Scientist: The target is a DUF6265 domain-containing protein from Calidithermus, possibly just one domain of it. The binder is a 90-residue minibinder.

Target sequence: MPIYPTQAQQASLEALSWLTGAWRGHKGLDEIDEYWSYPAHGLMMGMFRWVREEKPWFTEHVTITQEPEGLILRIKHFNPGLVGWEEKEESVKFCAVELEPARAVFYRLNPDKPDLWMLYEHLEPGTLHSYFAQEGKEVAPEDKFVYRRFSL

Starting binder: DDDDEDFDELEALAEQMENLAEELQNNGASEEELEELKALIDRFERVLRRARAGPGRKRSARERREISSFESAFFRFMIMYDILEARHRA

Folding the sequences together gives this model.
């Protein structure tokens, strides 16, 4: 049974430089893509798009900031046309709890909800895996988002 | 057959959840409406778990991709519900 950490790990944003770039994948008839900036000035930006059967479902705008307590990942979600899900001052927040050369684990900061982790894995050149995990549940390979790096 | 019915139910539930969530996002949510959305998500999870536990027969590549897509979508619906609940309490 997998055990994921819950304590923030001190780390530099540069430890996430392998995430930088444009990534594209599919899930059945769905298209997914994700984009990450280089780290700069304590900030790294990301975006995600999920298209269900040729119709856009939602996008995410993501930041990872270097803060005294560690790396903080914040997500806001939008319907097409930038109609936000969260209130103006709110976001879904995660902290980095494991940073390895080819792996990043983020833990959701929400004490009122069951534990949730978001993982990125870069185990092969040009391939990125992304997935959520819950305590006590092993994530099957087919349940991971699989992206290939591509050039804009 | 039974596998087709599970996939059809998952598609119908996903559509229902998307429609209700959009309405709640636009118009605000009552506690009763949030409970309705949660019930749909719980039903989706149960049907998904049933579909994944399926019979011992081999699944086609298409079926495996659809089940995997629904699994990924379940996490997004769960997060969406958490966001709407937080807005209601604010």
């Amino acid at each position: 049974m997998p055990i994921y950490p819950t304590q923030a790990q001190q780390a530099s944003l540069e430890a996430l430089s392998w995430l930088t770039g444009a990534w594209r994948g599919h899930k059945g008839l769905d298209e997914i893509d994700e984009y990450w900036s280089y780290p700069a000035h304590g900030l790294m930006m990301g975006m995600f798009r999920w298209v269900r059967e040729e119709k856009p479902w939602f996008t995410e705008h993501v930041t990872i900031t270097q803060e005294p307590e560690g790396l903080i990942l914040r997500i806001k979600h939008f319907n097409p046309g930038l109609v936000g899900w969260e209130e103006k001052e709110e976001s879904v927040k995660f902290c980095a709890v494991e940073l390895e050369p080819a792996r990043a684990v983020f833990y959701r900061l929400n004490p009122d909800k069951p534990d949730l982790w978001m993982l990125y894995e870069h185990l092969e050149p040009g391939t990125l895996h992304s997935y959520f995990a819950q305590e006590g549940k092993e994530v099957a390979p087919e349940d991971k988002f699989v992206y290939r790096r591509f050039s804009l | 057959d039974d596998d087709d019915e599970d996939f059809d139910e998952l598609e119908a539930l996903a559509e229902q959840m998307e429609n209700l969530a959009e309405e709640l996002q636009n118009n605000g949510a009552s506690e009763e409406e949030l409970e309705e959305l949660k019930a749909l998500i719980d039903r989706f999870e149960r049907v998904l778990r049933r579909a994944r536990a399926g019979p011992g027969r081999k699944r086609s590549a298409r079926e495996r991709r659809e089940i995997s897509s629904f699994e990924s979508a379940f996490f997004r619906f769960m997060i969406m519900y958490d966001i709407l609940e937080a807005r209601h309490r604010a």

What is the site like?

Colleague: It is mostly a surface of strands, where the target's aromatic W50, W57, F58, F132 and F145 lie among charged residues, with W85 on a loop. The binder meets it chiefly through helix 3. All structures and outcomes here are computational predictions, and none is confirmed by experiment.

Scientist: In the first round, would the binder be predicted to bind better or worse after A73M?

Colleague: Better. The binder's A73, on helix 3, rests against the target's W50 and W57. Methionine keeps both and also reaches target R52, while binder M78 picks up target L116. The longer, flexible side chain probably fills the space beside the tryptophans more fully. This becomes the parent sequence, the best so far and the basis for further replacements.

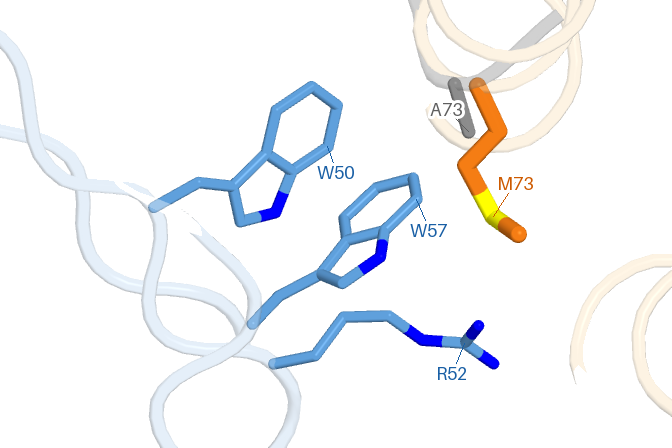
A73M with target W50, R52 and W57; close-ups show the old side chain gray, the new one orange and target residues blue. The close-ups each come from a single predicted structure, whose polar contacts are dashed; the text goes by what most predictions agree on, which may be fewer bonds.

Scientist: Is F77L with D82K something I'd regret ordering, binding-wise?

Colleague: Probably; predicted binding gets much worse. Binder F77 lies against target W57, and D82 forms salt bridges with target R108 and K113. The variant takes a different pose, with L77 lacking a steady partner and K82 beside target W50, W57 and F58. Putting a positive charge opposite a basic patch could explain this, but so could losing the ring.

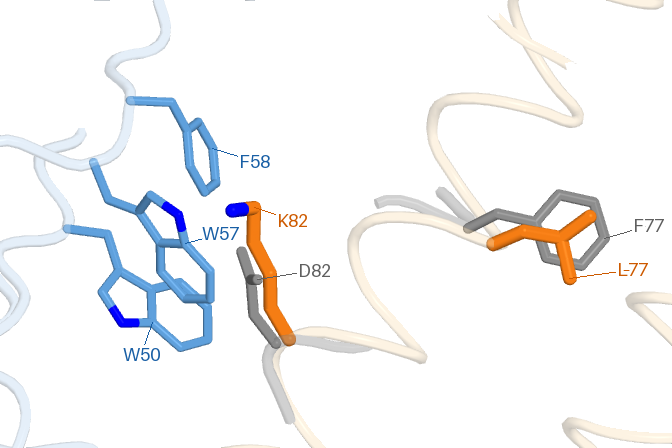
D82K and F77L with target W50, W57 and F58, the old binder laid onto the new pose.

Scientist: Is the variant with R52A, R76K, M80Y and R87Y a weaker or stronger partner?

Colleague: Much weaker, the prediction suggests, and it cannot be placed with confidence. In the parent sequence, binder R52 on helix 2 pairs with target D143, R76 lies among target aromatics, M80 touches target W85, and R87 pairs with target E87. Removing salt bridges at separate places may contribute, but no single replacement can be blamed.

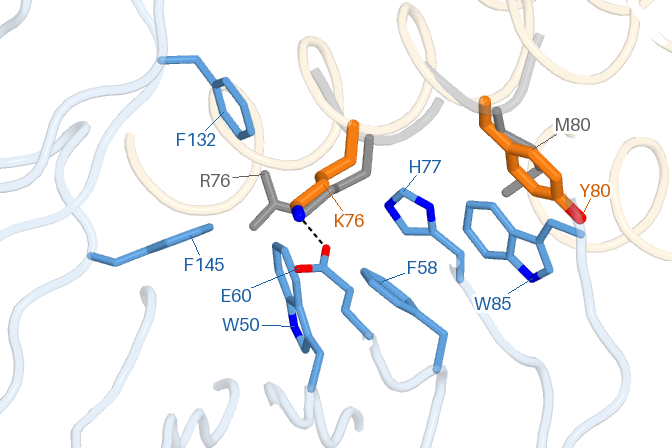
R76K and M80Y with target W50, F58, E60, H77, W85, F132 and F145.

Scientist: Is Q25R with E85Y a gain-of-affinity change?

Colleague: No, predicted affinity is about unchanged. On helix 1, arginine reproduces glutamine's hydrogen bond to target N79 and its contact with target W85. Binder Y85 only grazes target K113, giving up the glutamate's salt bridge, and M73 loses target W57. That bridge seems dispensable in this combination. The parent sequence stays.

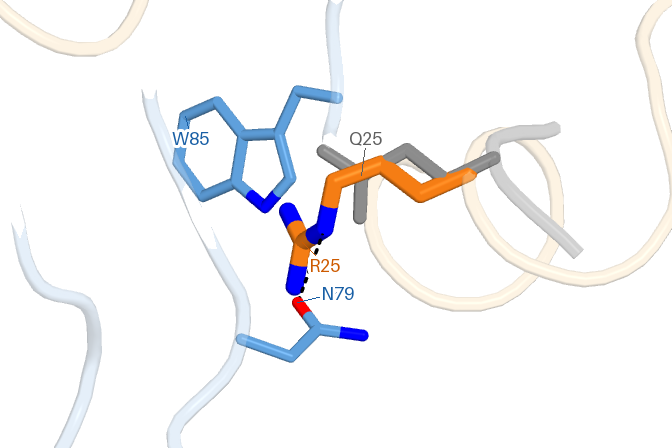
Q25R with target N79 and W85.

Scientist: Do E18A, M80L, I83A and R87K compromise binding relative to the parent sequence?

Colleague: Yes, severely in the prediction, and the pose shifts. Binder A18 cannot keep the salt bridge to target R52. L80 reaches more aromatics, but A83 retains only target E86, losing H77, W85 and V92. Binder K87 loses the pairing with target E87, and S68 its hydrogen bonds to target K27 and E142. New polar contacts from helix 1 apparently do not compensate.

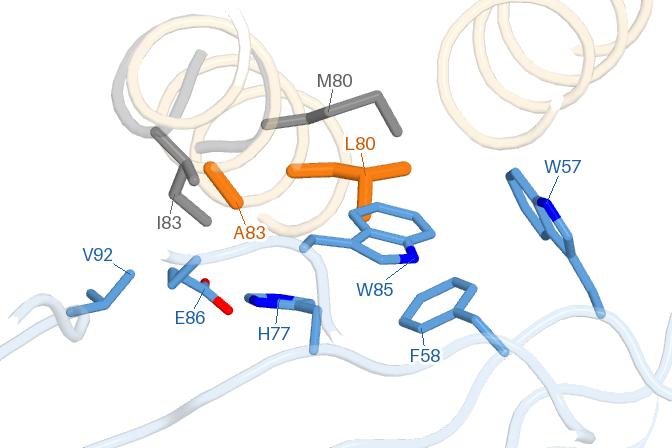
I83A and M80L with target W57, F58, H77, W85, E86 and V92.

Scientist: For binding to the target, is the E85T variant an upgrade or a downgrade?

Colleague: A large predicted downgrade. The salt bridge to target K113 goes, binder M78 leaves target L116, and I83 leaves target H77. Since the variant with tyrosine here also lacks that bridge and holds up, charge is an incomplete explanation. Threonine branches close to the backbone and suits helices poorly, so it may unsettle this end of helix 3.

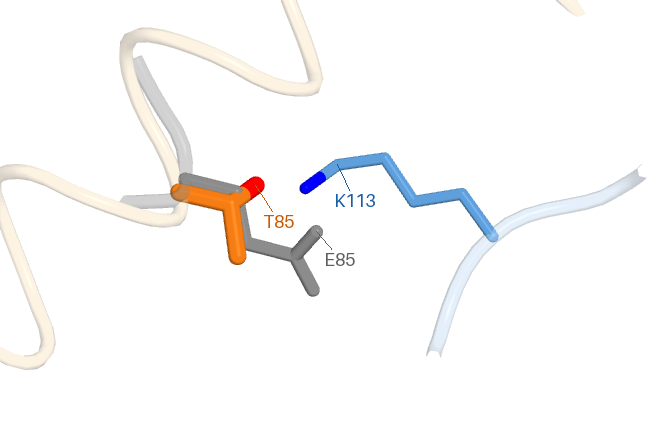
E85T with target K113.

Scientist: Would binding be better or worse after Q25E, S68E, S69R and E85L?

Colleague: Far worse, as modelled, with a shifted pose. Binder E25 keeps glutamine's contacts. E68 trades serine's hydrogen bonds to target K27, E142 and D143 for a salt bridge with K27, while R69 comes near the like charge of target R52. Binder L85 has no steady partner, and binder R52 parts from target D143. Longer side chains at 68 and 69 may crowd the interface, though their effect isn't isolated.

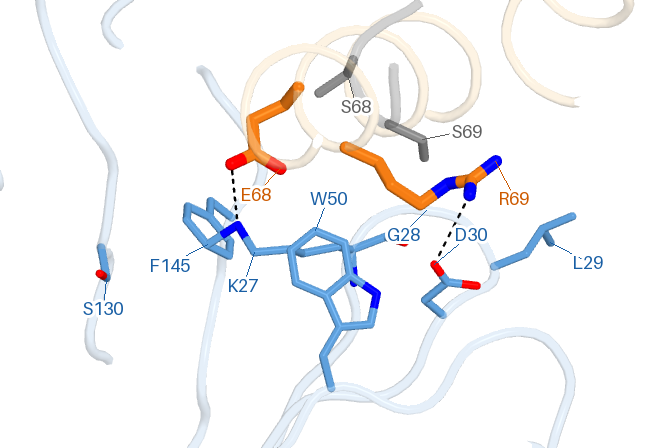
S68E and S69R with target K27, G28, L29, D30, W50 and F145.

Scientist: Would I regret ordering Q25S, F75L, E85K and R87Y together?

Colleague: Probably; expected binding falls sharply, and no reliable arrangement emerges. Binder Q25 and R87 ordinarily hold the target's W85 region, and F75 covers target L116, F132 and Q134. Lysine at binder 85 would face target K113 with the same charge. Any of these disruptions could matter.

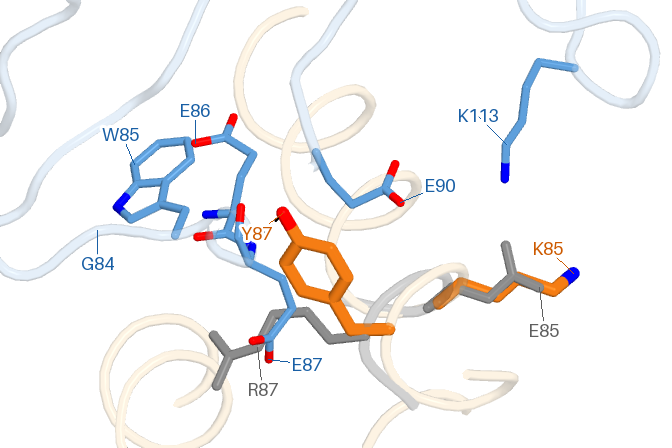
R87Y and E85K with target G84, W85, E86, E87, E90 and K113.

Scientist: Is the E11R variant a weaker or stronger partner?

Colleague: Apparently neither, by prediction. Binder E11 on helix 1 pairs with target R52 in the starting design, but has no steady contact in the parent sequence. Arginine has none either, which probably explains why the charge reversal is tolerated. It isn't kept.

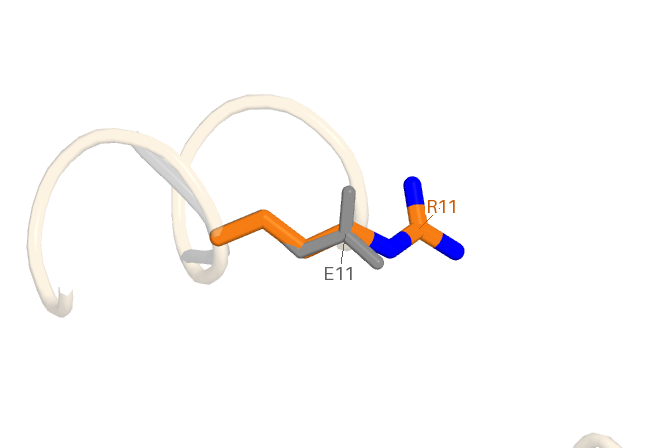
E11R, with no target residue close enough to be drawn.

Scientist: Is F75Y a gain-of-affinity replacement?

Colleague: No, computed affinity is essentially unchanged. Both rings lie against target L116, F132 and Q134. The added hydroxyl seems to fit without finding a hydrogen-bond partner, and the parent sequence keeps phenylalanine.

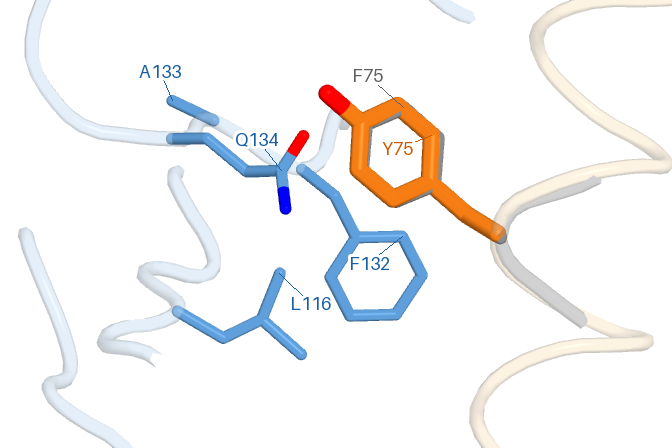
F75Y with target L116, F132, A133 and Q134.

Scientist: Does S69T with S72G compromise binding?

Colleague: No, it's a predicted improvement, and the new parent sequence. Binder S69 only brushes target K27 and G28, whereas threonine hydrogen-bonds to the backbone of target L29. Glycine gives up S72's packing against target W50 and F145, just skimming K27 and W50. Binder R65 now engages target G28 and L29, although contacts are lost from S68 to target D143, M73 to target W50 and I83 to target H77. Removing a side chain may let helix 3 settle toward the target's L29 loop, but the credit belongs to the pair.

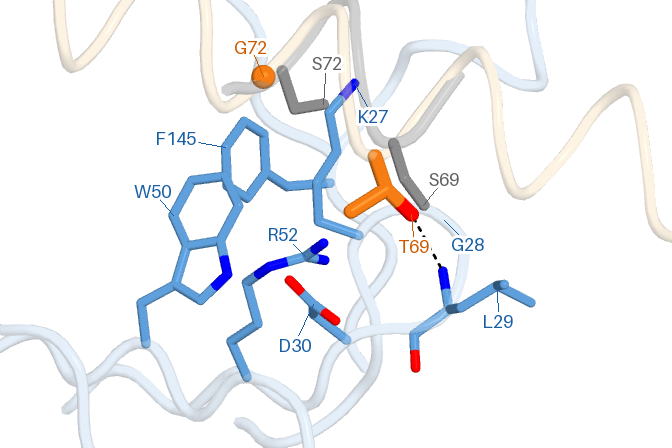
S69T and S72G with target K27, G28, L29, D30, W50, R52 and F145.

Scientist: Is the R64K variant an upgrade or a downgrade?

Colleague: Neither; a sideways move in predicted binding. Binder R64 forms a salt bridge with target E142, which the shorter lysine hardly reaches. Meanwhile binder E45 gains one with target K137. The exchange may balance out, or these bridges may count for little. Arginine stays.

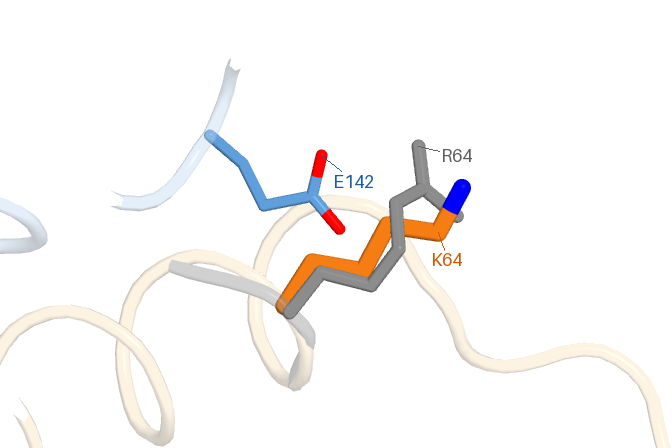
R64K with target E142.

Scientist: Would binding be better or worse after E45L and R65K?

Colleague: Neither, it is expected to be similar. Leucine loses E45's faint contact with target K137. Lysine still lies along target G28 and L29 but drops arginine's hydrogen bond to the G28 backbone, while binder T69 gains one to the backbone of target K27. The hold on that loop seems preserved overall, and the parent sequence stands.

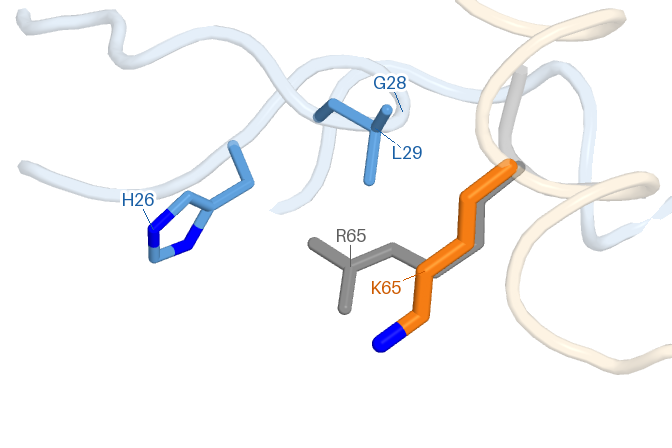
R65K with target H26, G28 and L29.

Scientist: Is A86K something I'd regret ordering?

Colleague: Probably; modelled binding gets worse. Binder A86 has no steady partner, and lysine adds a salt bridge to target E90. Binder M73 also regains target W50. However, toward the other end of helix 3, R65 loses its hydrogen bond to target G28, and both R65 and E66 leave target L29. The new bridge perhaps comes at the expense of a more useful hold on that loop.

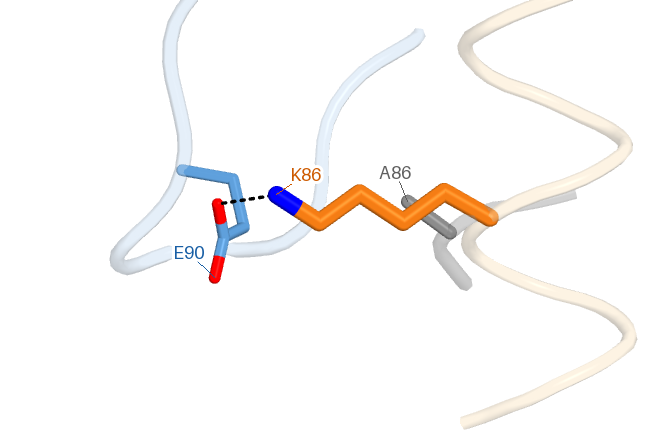
A86K with target E90.

Scientist: Is the variant with R65Y, E66D, S68F and I83R a weaker or stronger partner?

Colleague: Far weaker, it appears from the prediction, with no trustworthy placement. Binder R65 and E66 normally meet the target's L29 loop, and S68 hydrogen-bonds to target K27 and E142, which a phenylalanine side chain cannot do. Arginine at 83 also brings charge where isoleucine nestles against target W85, E86 and V92. Both ends of the helix are altered, so the cause remains open.

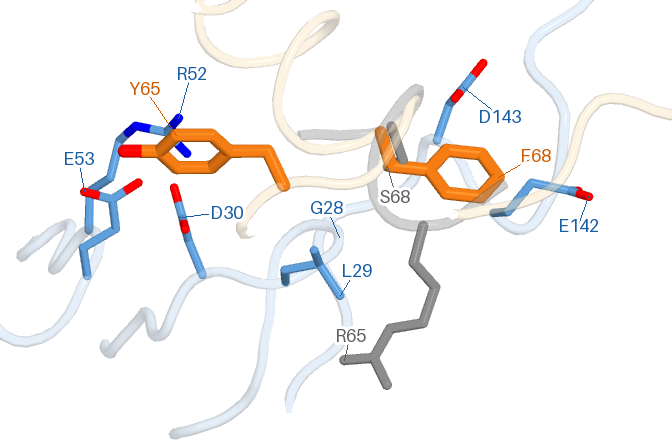
S68F and R65Y with target G28, L29, D30, R52, E53, E142 and D143, the variant laid onto the earlier design's pose.

Scientist: Is R76F with R87M a gain-of-affinity change?

Colleague: No, predicted affinity stays about level. Binder F76 keeps target W50, F58 and F132 and adds H77 and F145, but loses the salt bridge to target E60. Binder M87 still touches target E87, without arginine's salt bridge or its hydrogen bond to the W85 backbone. Extra aromatic packing may offset the polar losses. Neither replacement is carried forward.

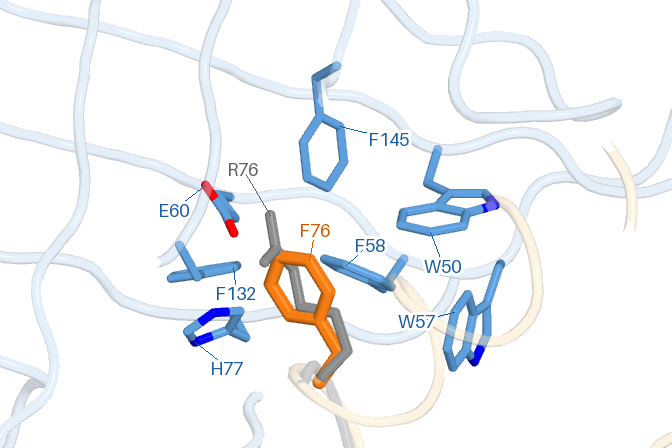
R76F with target W50, W57, F58, E60, H77, F132 and F145.

Scientist: Do F75R, R76K, M80R and A90S compromise binding?

Colleague: No, together they improve predicted binding and become the parent sequence. Binder R75 gives up target L116 but stays on F132 and hydrogen-bonds to Q134. K76 keeps target W50, F58 and the E60 salt bridge, exchanging F132 for F145. R80 lies against target W85 as methionine does, and S90, in the terminal loop, grazes target E87. Binder E18 gains a hydrogen bond to target W57, and Q25 switches from target N79 to the G84 backbone.

Long basic side chains can lay their hydrocarbon stems on rings while their tips seek polar partners, which may suit this surface. No replacement earns the credit alone, and R76K also appears in a much weaker variant.

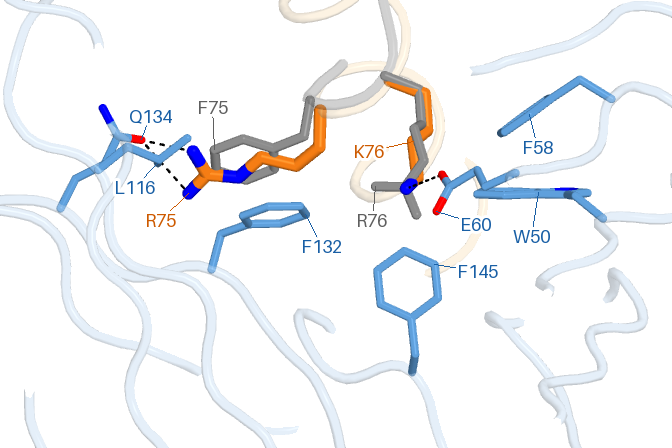
R76K and F75R with target W50, F58, E60, L116, F132, Q134 and F145.

Scientist: Is the variant with R80V and I83L an upgrade or a downgrade?

Colleague: A steep downgrade, as computed. Binder V80 still touches target W85, and L83 keeps target W85 and E86 but misses V92. The hydrogen bonds from binder E18 to target W57 and Q25 to target G84 vanish too. Valine's shortness and poor fit in helices, or leucine's different branching, could loosen the interface around W85.

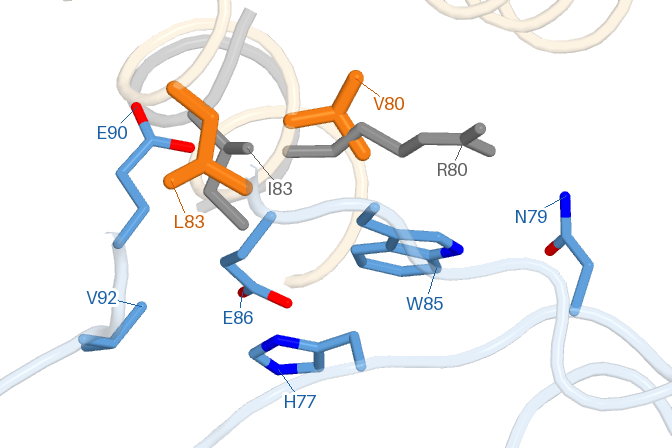
I83L and R80V with target H77, N79, W85, E86, E90 and V92.

Scientist: Which design comes out best overall?

Colleague: The one carrying A73M, S69T, S72G, F75R, R76K, M80R and A90S. It is predicted to bind far better than the start, with a confidently modelled interface.

Final binder: DDDDEDFDELEALAEQMENLAEELQNNGASEEELEELKALIDRFERVLRRARAGPGRKRSARERREISTFEGMFRKFMIRYDILEARHRS

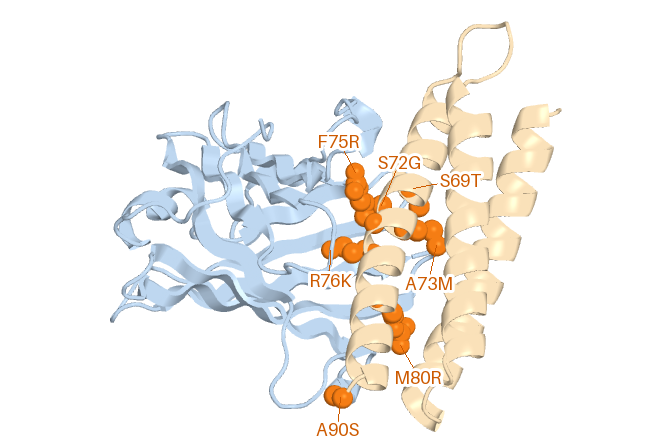
The whole final complex, with the target pale blue, the binder pale orange and side chains that differ from the start as orange spheres.

Scientist: So what does this target want from a binder?

Colleague: The predictions favor a helix lying across its aromatic strands and held at both ends. At one end, they favor small residues, binder S68 and T69 hydrogen-bonding around target K27 to L29, together with G72 and a long side chain at 65. In the middle, they favor methionine at 73 against target W50, R52 and W57, which is the only gain traced to a single replacement. Binder F77 is retained on target W57, and long basic residues at 75, 76 and 80 do well as a group. At the other end, they favor binder I83 against target W85 and V92, with acidic D82 and E85 facing the target's R108 and K113 patch.

They disfavor threonine at binder 85 and lysine at 86. On the less certain evidence of combined replacements, they also disfavor bulk at 68, positive charge at 82 or 85, and replacing I83. An added salt bridge is no guarantee of a predicted gain, so judge each replacement by what happens along the whole helix.